# A minibinder against the Holliday junction nuclease RuvC

RuvC is the bacterial nuclease that cuts Holliday junctions during DNA recombination. The site used here was a largely helical surface, with hydrophobic and charged patches, together with a neighbouring strand. All structures and binding effects below came from computation and are not laboratory measurements.

Target sequence: MNILAIDPGTHCGYAKSPIESGTWDLRVKRNEGGGMRYFRLRNYLITACVGIDLVVYEEVMRHMGTDAAHIYGGIVAIIQEHCEMHNIQYAGIPVGTIKKFASGKGNANKEAMIAAAQTRWPEIEIKDDNQADALWLLAVAQEEYNSDTSPTAKGGER

Starting binder, 65 residues: MTREEDFEFKFSFFLSQLSFVLRYEGPDMSDEEIARFIYTQVKAFLLTWEHGADRPGRGGRVRRR

In the starting model, binder helix 1 ran from target M85 past F39 toward K29 and R40. Helix 2 lay over target I46, T47, V50 and H86. A loop then led into the binder's tail, which paired with the backbone of target Y90 and ended near E144. Each mutant was built on and compared with the reference, meaning the best design at that point.

## The charged patch, helix 2 and the tail tip

With E25→K, the binder was expected to bind less tightly than the starting design. The glutamate had formed salt bridges with target K29 and R40, despite lying near target E32. Lysine probably repelled those basic residues, although the mutant could not be placed reliably on the target.

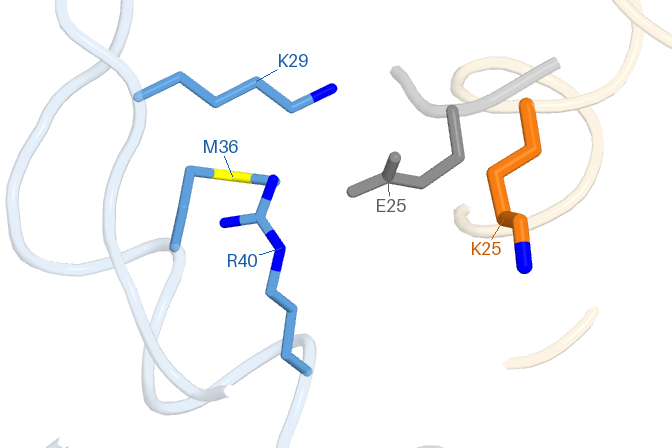
Binder E25→K near target K29, M36 and R40, with the old side chain in gray, the new one in orange and target residues in blue. Dashes in these pictures mark polar contacts in a single prediction; the description keeps to bonds found in a majority of the models.

Predicted affinity following D28→E was roughly maintained. Either acid formed a salt bridge with target K29, so the extra methylene seemed to make little difference.

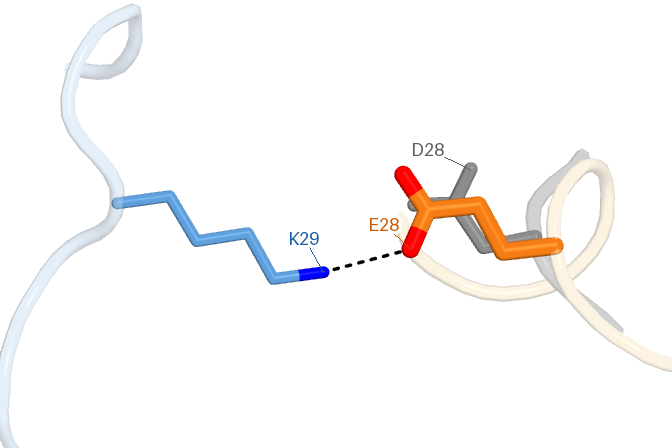
Binder D28→E beside target K29.

The modelled effect of R65→N on binding was about neutral. The terminal arginine had rested against target E144 and hydrogen-bonded to it through the backbone. Asparagine made no lasting contact, while binder G60 gained a backbone hydrogen bond with target I88.

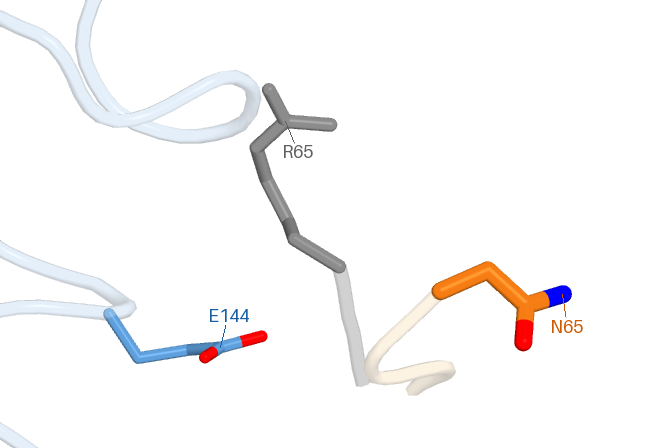
Binder R65→N beside target E144.

In a word, the prediction for A44→G was neutral. Alanine's methyl group had sat against target I46 and T47, whereas glycine only grazed I46 and V50. Elsewhere, binder Q41 and G60 gained contacts with target N43 and I88, respectively, and binder R65 let go of target E144. Gains and losses may have cancelled.

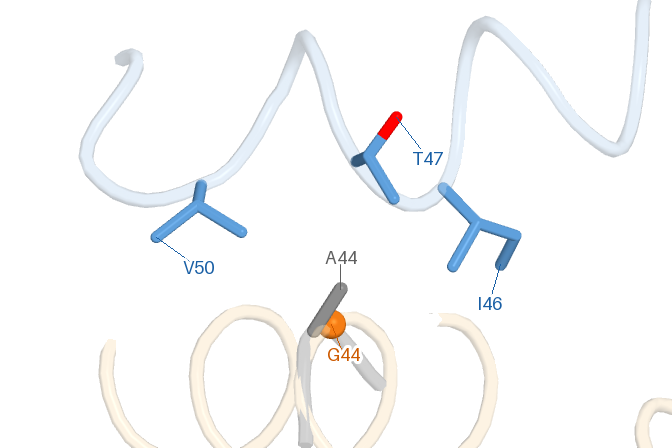
Binder A44→G with target I46, T47 and V50.

With D28→N, the binder was expected to bind about as tightly as before. The neutral amide gave up the salt bridge and only brushed target K29, suggesting that this particular charge pair contributed little.

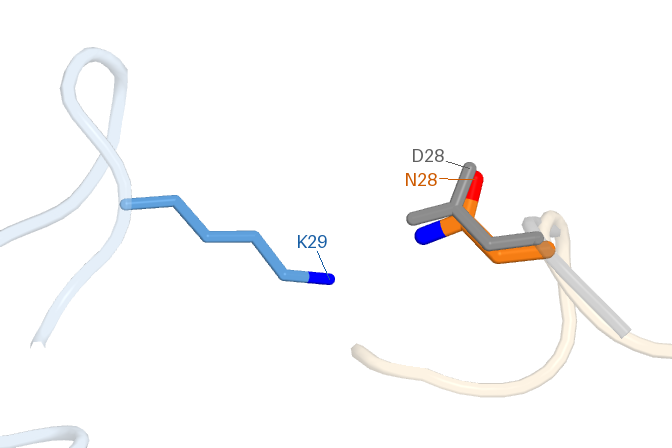
Binder D28→N beside target K29.

Computed affinity held about level after R65→T. Threonine kept the backbone hydrogen bond to target E144 but lost arginine's packing against it. As with asparagine, the long terminal side chain appeared dispensable.

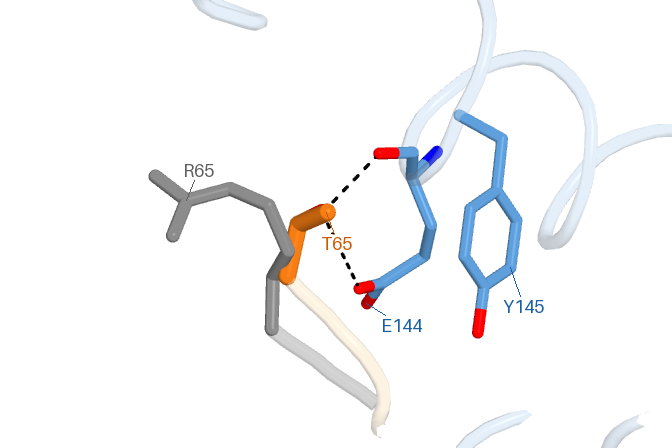
Binder R65→T with target E144 and Y145.

## The face of helix 2

The predicted effect of Q41→N was essentially neutral. Glutamine had hydrogen-bonded to the backbone of target N43 and leaned on I46, while the shorter asparagine only skimmed those residues and T47. A new contact between binder Y24 and target E32 may have offset the loss. The starting design was still the reference.

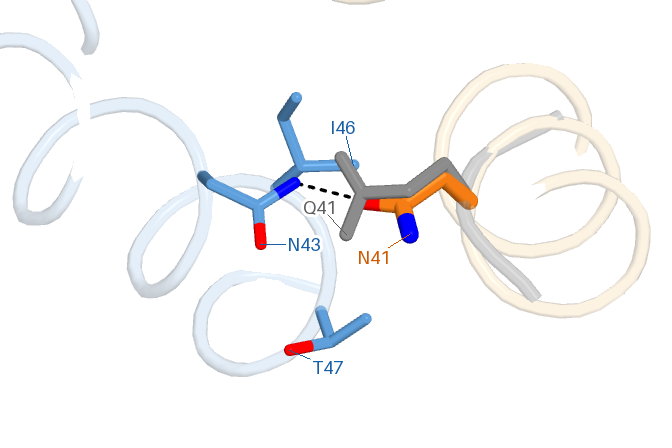
Binder Q41→N with target N43, I46 and T47.

The computed verdict on T48→L was, in a word, better. Threonine had packed against target H86 alone, whereas leucine also reached I46 and C49. A larger, nonpolar side chain plausibly covered this hydrophobic patch more completely. Binder Q41, F45 and G60 also gained contacts with target N43, I46 and I88, respectively, while binder R65 lost its hold on target E144. This mutant became the reference.

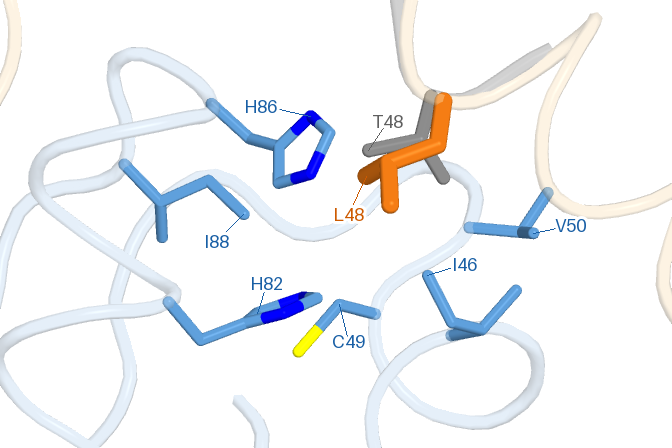
Binder T48→L among target I46, C49, V50, H82, H86 and I88.

With F37→L, the binder was expected to bind about as tightly as the new reference. Either side chain made only glancing contact with target N43, as suits a position at the rim. Binder R65 regained its contacts with target E144 without evident benefit, and the mutation was not kept.

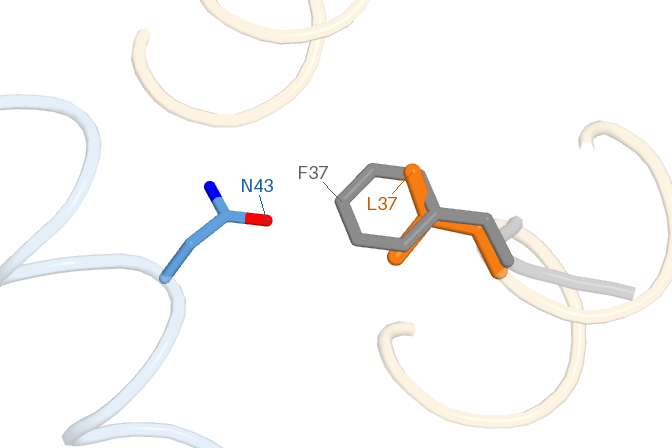
Binder F37→L beside target N43.

Predicted affinity fell sharply following A44→F. Alanine had fitted against target I46 and T47, but phenylalanine retained only the T47 contact. Since glycine had been tolerated, the likely problem was too much bulk where the helices approached closely.

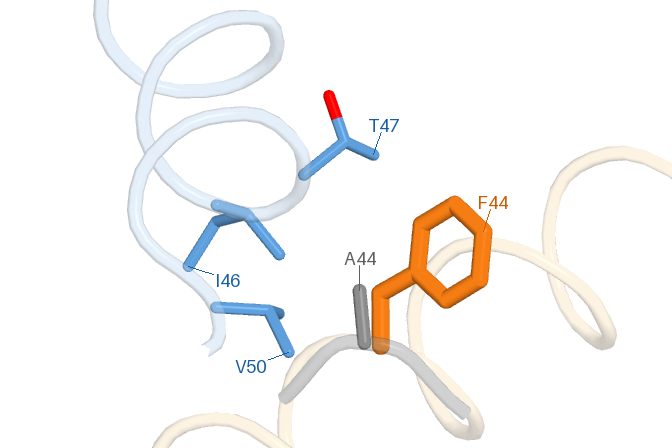
Binder A44→F with target I46, T47 and V50.

## The polar flanks of helix 1

The modelled effect of K10→F was strongly negative. Lysine had lain along target M85 and donated a hydrogen bond to its backbone, a bond that a phenyl ring cannot supply. That loss may have mattered, but the mutant gave no dependable bound arrangement in which to check.

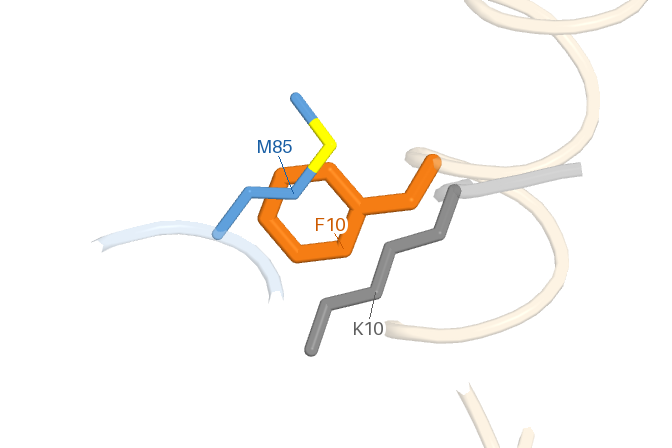
Binder K10→F beside target M85.

Put briefly, the prediction for E25→F was far worse. The ring settled against target M36 at the cost of the salt bridges to K29 and R40. Binder D28 also lost its bridge to target K29, and binder V21 and Q41 lost contacts with target N43. Together with the lysine mutant, this suggested that binder position 25 needed a negative charge.

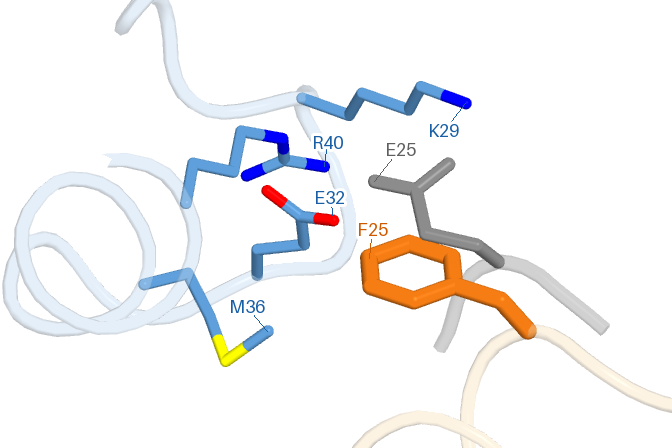
Binder E25→F among target K29, E32, M36 and R40.

## The loop along the target strand

With P56→A, binding was expected to stay much the same. Proline and alanine each made only slight contact with target N87, and the loop apparently did not depend on proline's rigidity.

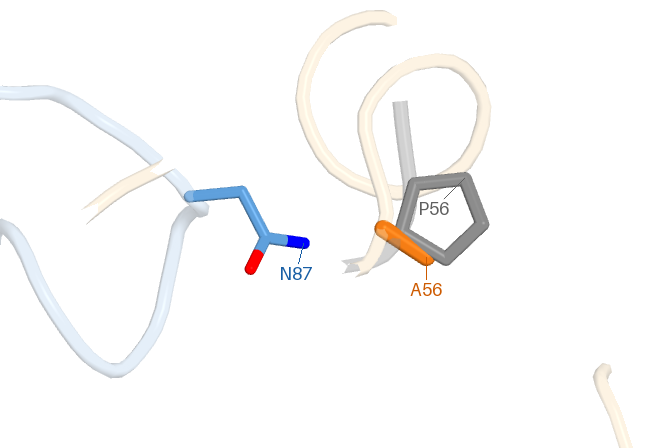
Binder P56→A beside target N87.

Computed affinity decreased following G60→E. Glycine had made backbone hydrogen bonds with target I88 and Y90, and glutamate kept only the bond to Y90. The salt bridges from binder D28 to target K29 and from binder R64 to target E144 also disappeared. Glycine's small size or backbone freedom may have helped the loop lie along the strand.

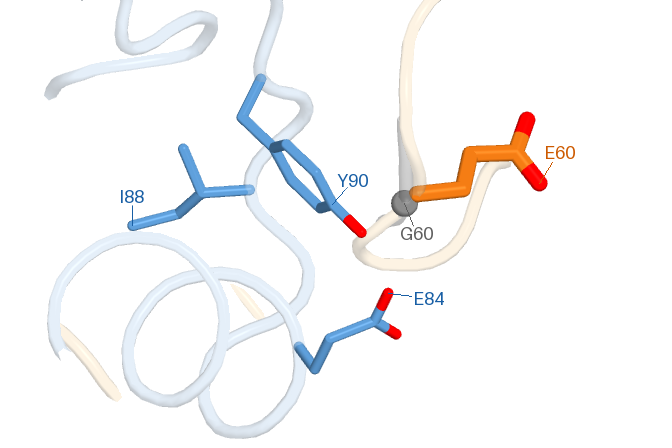
Binder G60→E with target E84, I88 and Y90.

The predicted effect of G57→E was about neutral. Glycine had scarcely met target N87, whereas glutamate formed a backbone hydrogen bond to it. This part of the loop seemed to have room for a side chain, but the reference still carried only T48→L.

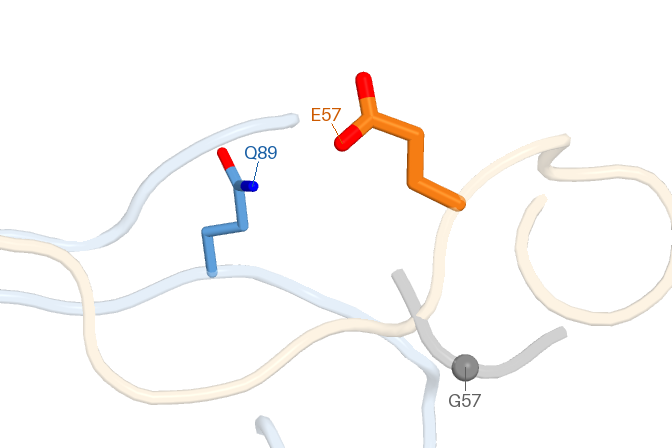
Binder G57→E near target Q89, with the old binder laid onto the new pose.

## Helix 1 along target K29 to N43

In a word, the prediction for E25→D was better. Aspartate preserved the salt bridges to target K29 and R40. Binder Q41 added a hydrogen bond to target N43, and binder R65 recovered its contacts with target E144. The shorter acid may have held its charge in place with less flexibility to lose, though its unchanged partners did not explain the gain. The mutation joined T48→L in the reference.

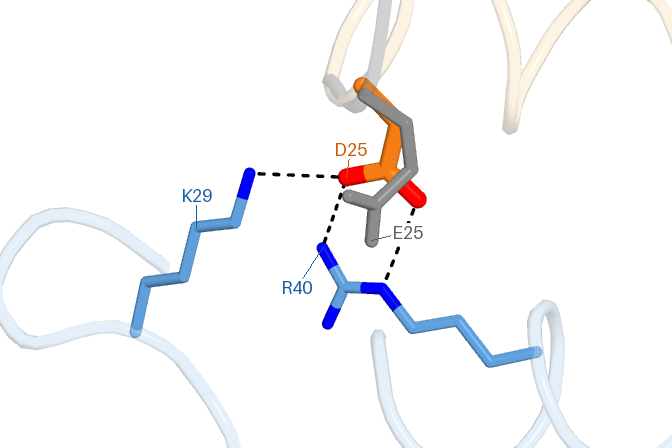
Binder E25→D with target K29 and R40.

With Q17→N, the binder was expected to bind more tightly. Asparagine kept glutamine's packing against target F39 and R42 and added a hydrogen bond to the F39 backbone, probably because the shorter chain positioned its amide better. Binder F13 and Y24 gained contacts with target R42 and E32, respectively, while binder F37 lost its packing against target N43. This mutation was also carried forward.

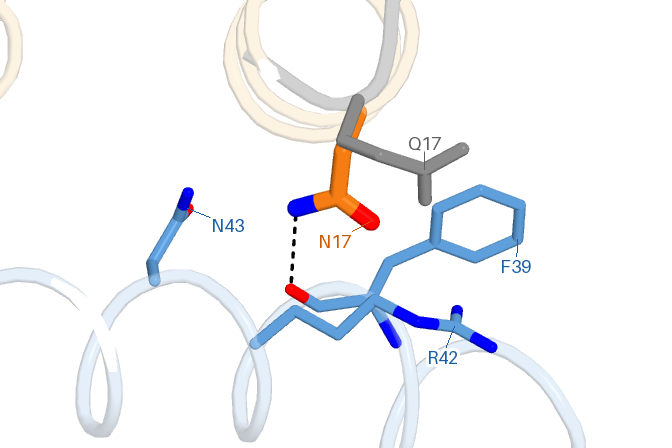
Binder Q17→N with target F39, R42 and N43.

Predicted affinity dropped steeply following N17→A. Alanine still touched target R42 but lost the hydrogen bond and packing with F39, and renewed contact between binder F37 and target N43 did not compensate. This supported the idea that asparagine's fit against target F39 mattered.

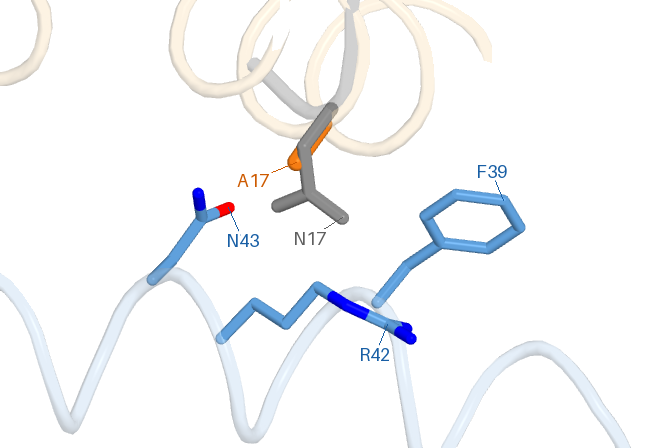
Binder N17→A with target F39, R42 and N43.

The computed effect of V21→T was strongly negative. Valine had nestled among target F39, R40 and N43, whereas no trustworthy placement emerged for the mutant. Threonine has nearly the same shape but swaps a methyl for a hydroxyl, so the cost of burying a polar group was a plausible cause.

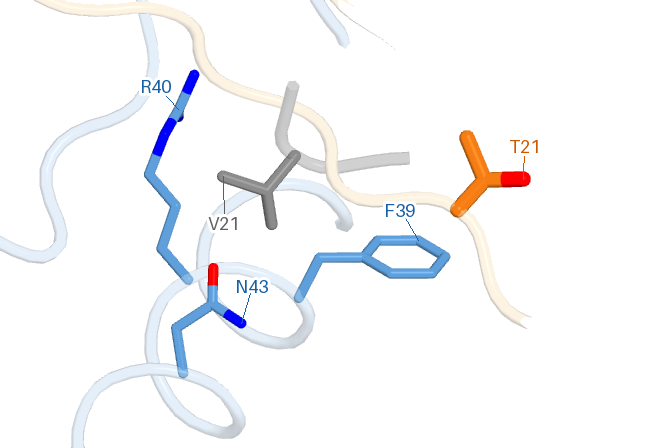
Binder V21→T with target F39, R40 and N43, with the mutant laid onto the earlier design's pose.

## The interface as a whole

The best design combined Q17→N, E25→D and T48→L. It was predicted to bind far better than the starting design, and its interface was modelled with confidence.

Final binder: MTREEDFEFKFSFFLSNLSFVLRYDGPDMSDEEIARFIYTQVKAFLLLWEHGADRPGRGGRVRRR

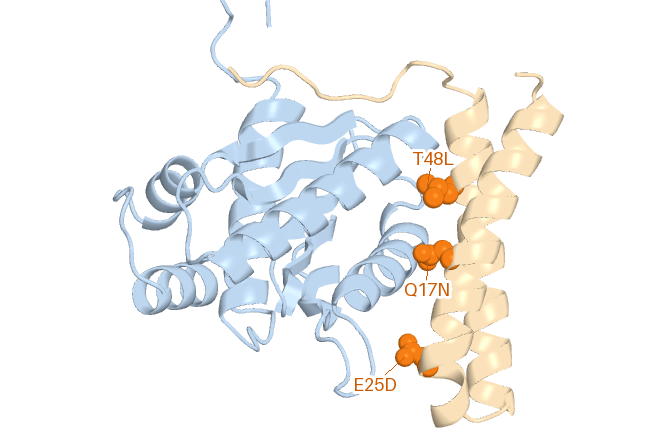
The whole final complex, with the target in pale blue, the binder in pale orange and side chains that differ from the start as orange spheres.

On binder helix 1, the predictions favored an acid at position 25, preferably aspartate, facing target K29 and R40. They also favored asparagine at 17 to bond with the backbone of target F39, nonpolar valine at 21, and lysine at 10 against target M85. On helix 2, they favored a small residue at 44 and leucine at 48 to span target I46, C49 and H86. In the loop, glycine at 60 suited backbone pairing with target I88 and Y90.

Binder positions 28, 37, 41, 56, 57 and 65 tolerated the substitutions tried, while other contacts, including binder F13, F14, F20, Y24 and F45, went untested. The predictions argued against lysine or phenylalanine at 25, trimming 17 to alanine, a hydroxyl at 21, an aromatic ring at 10 or 44, and glutamate at 60.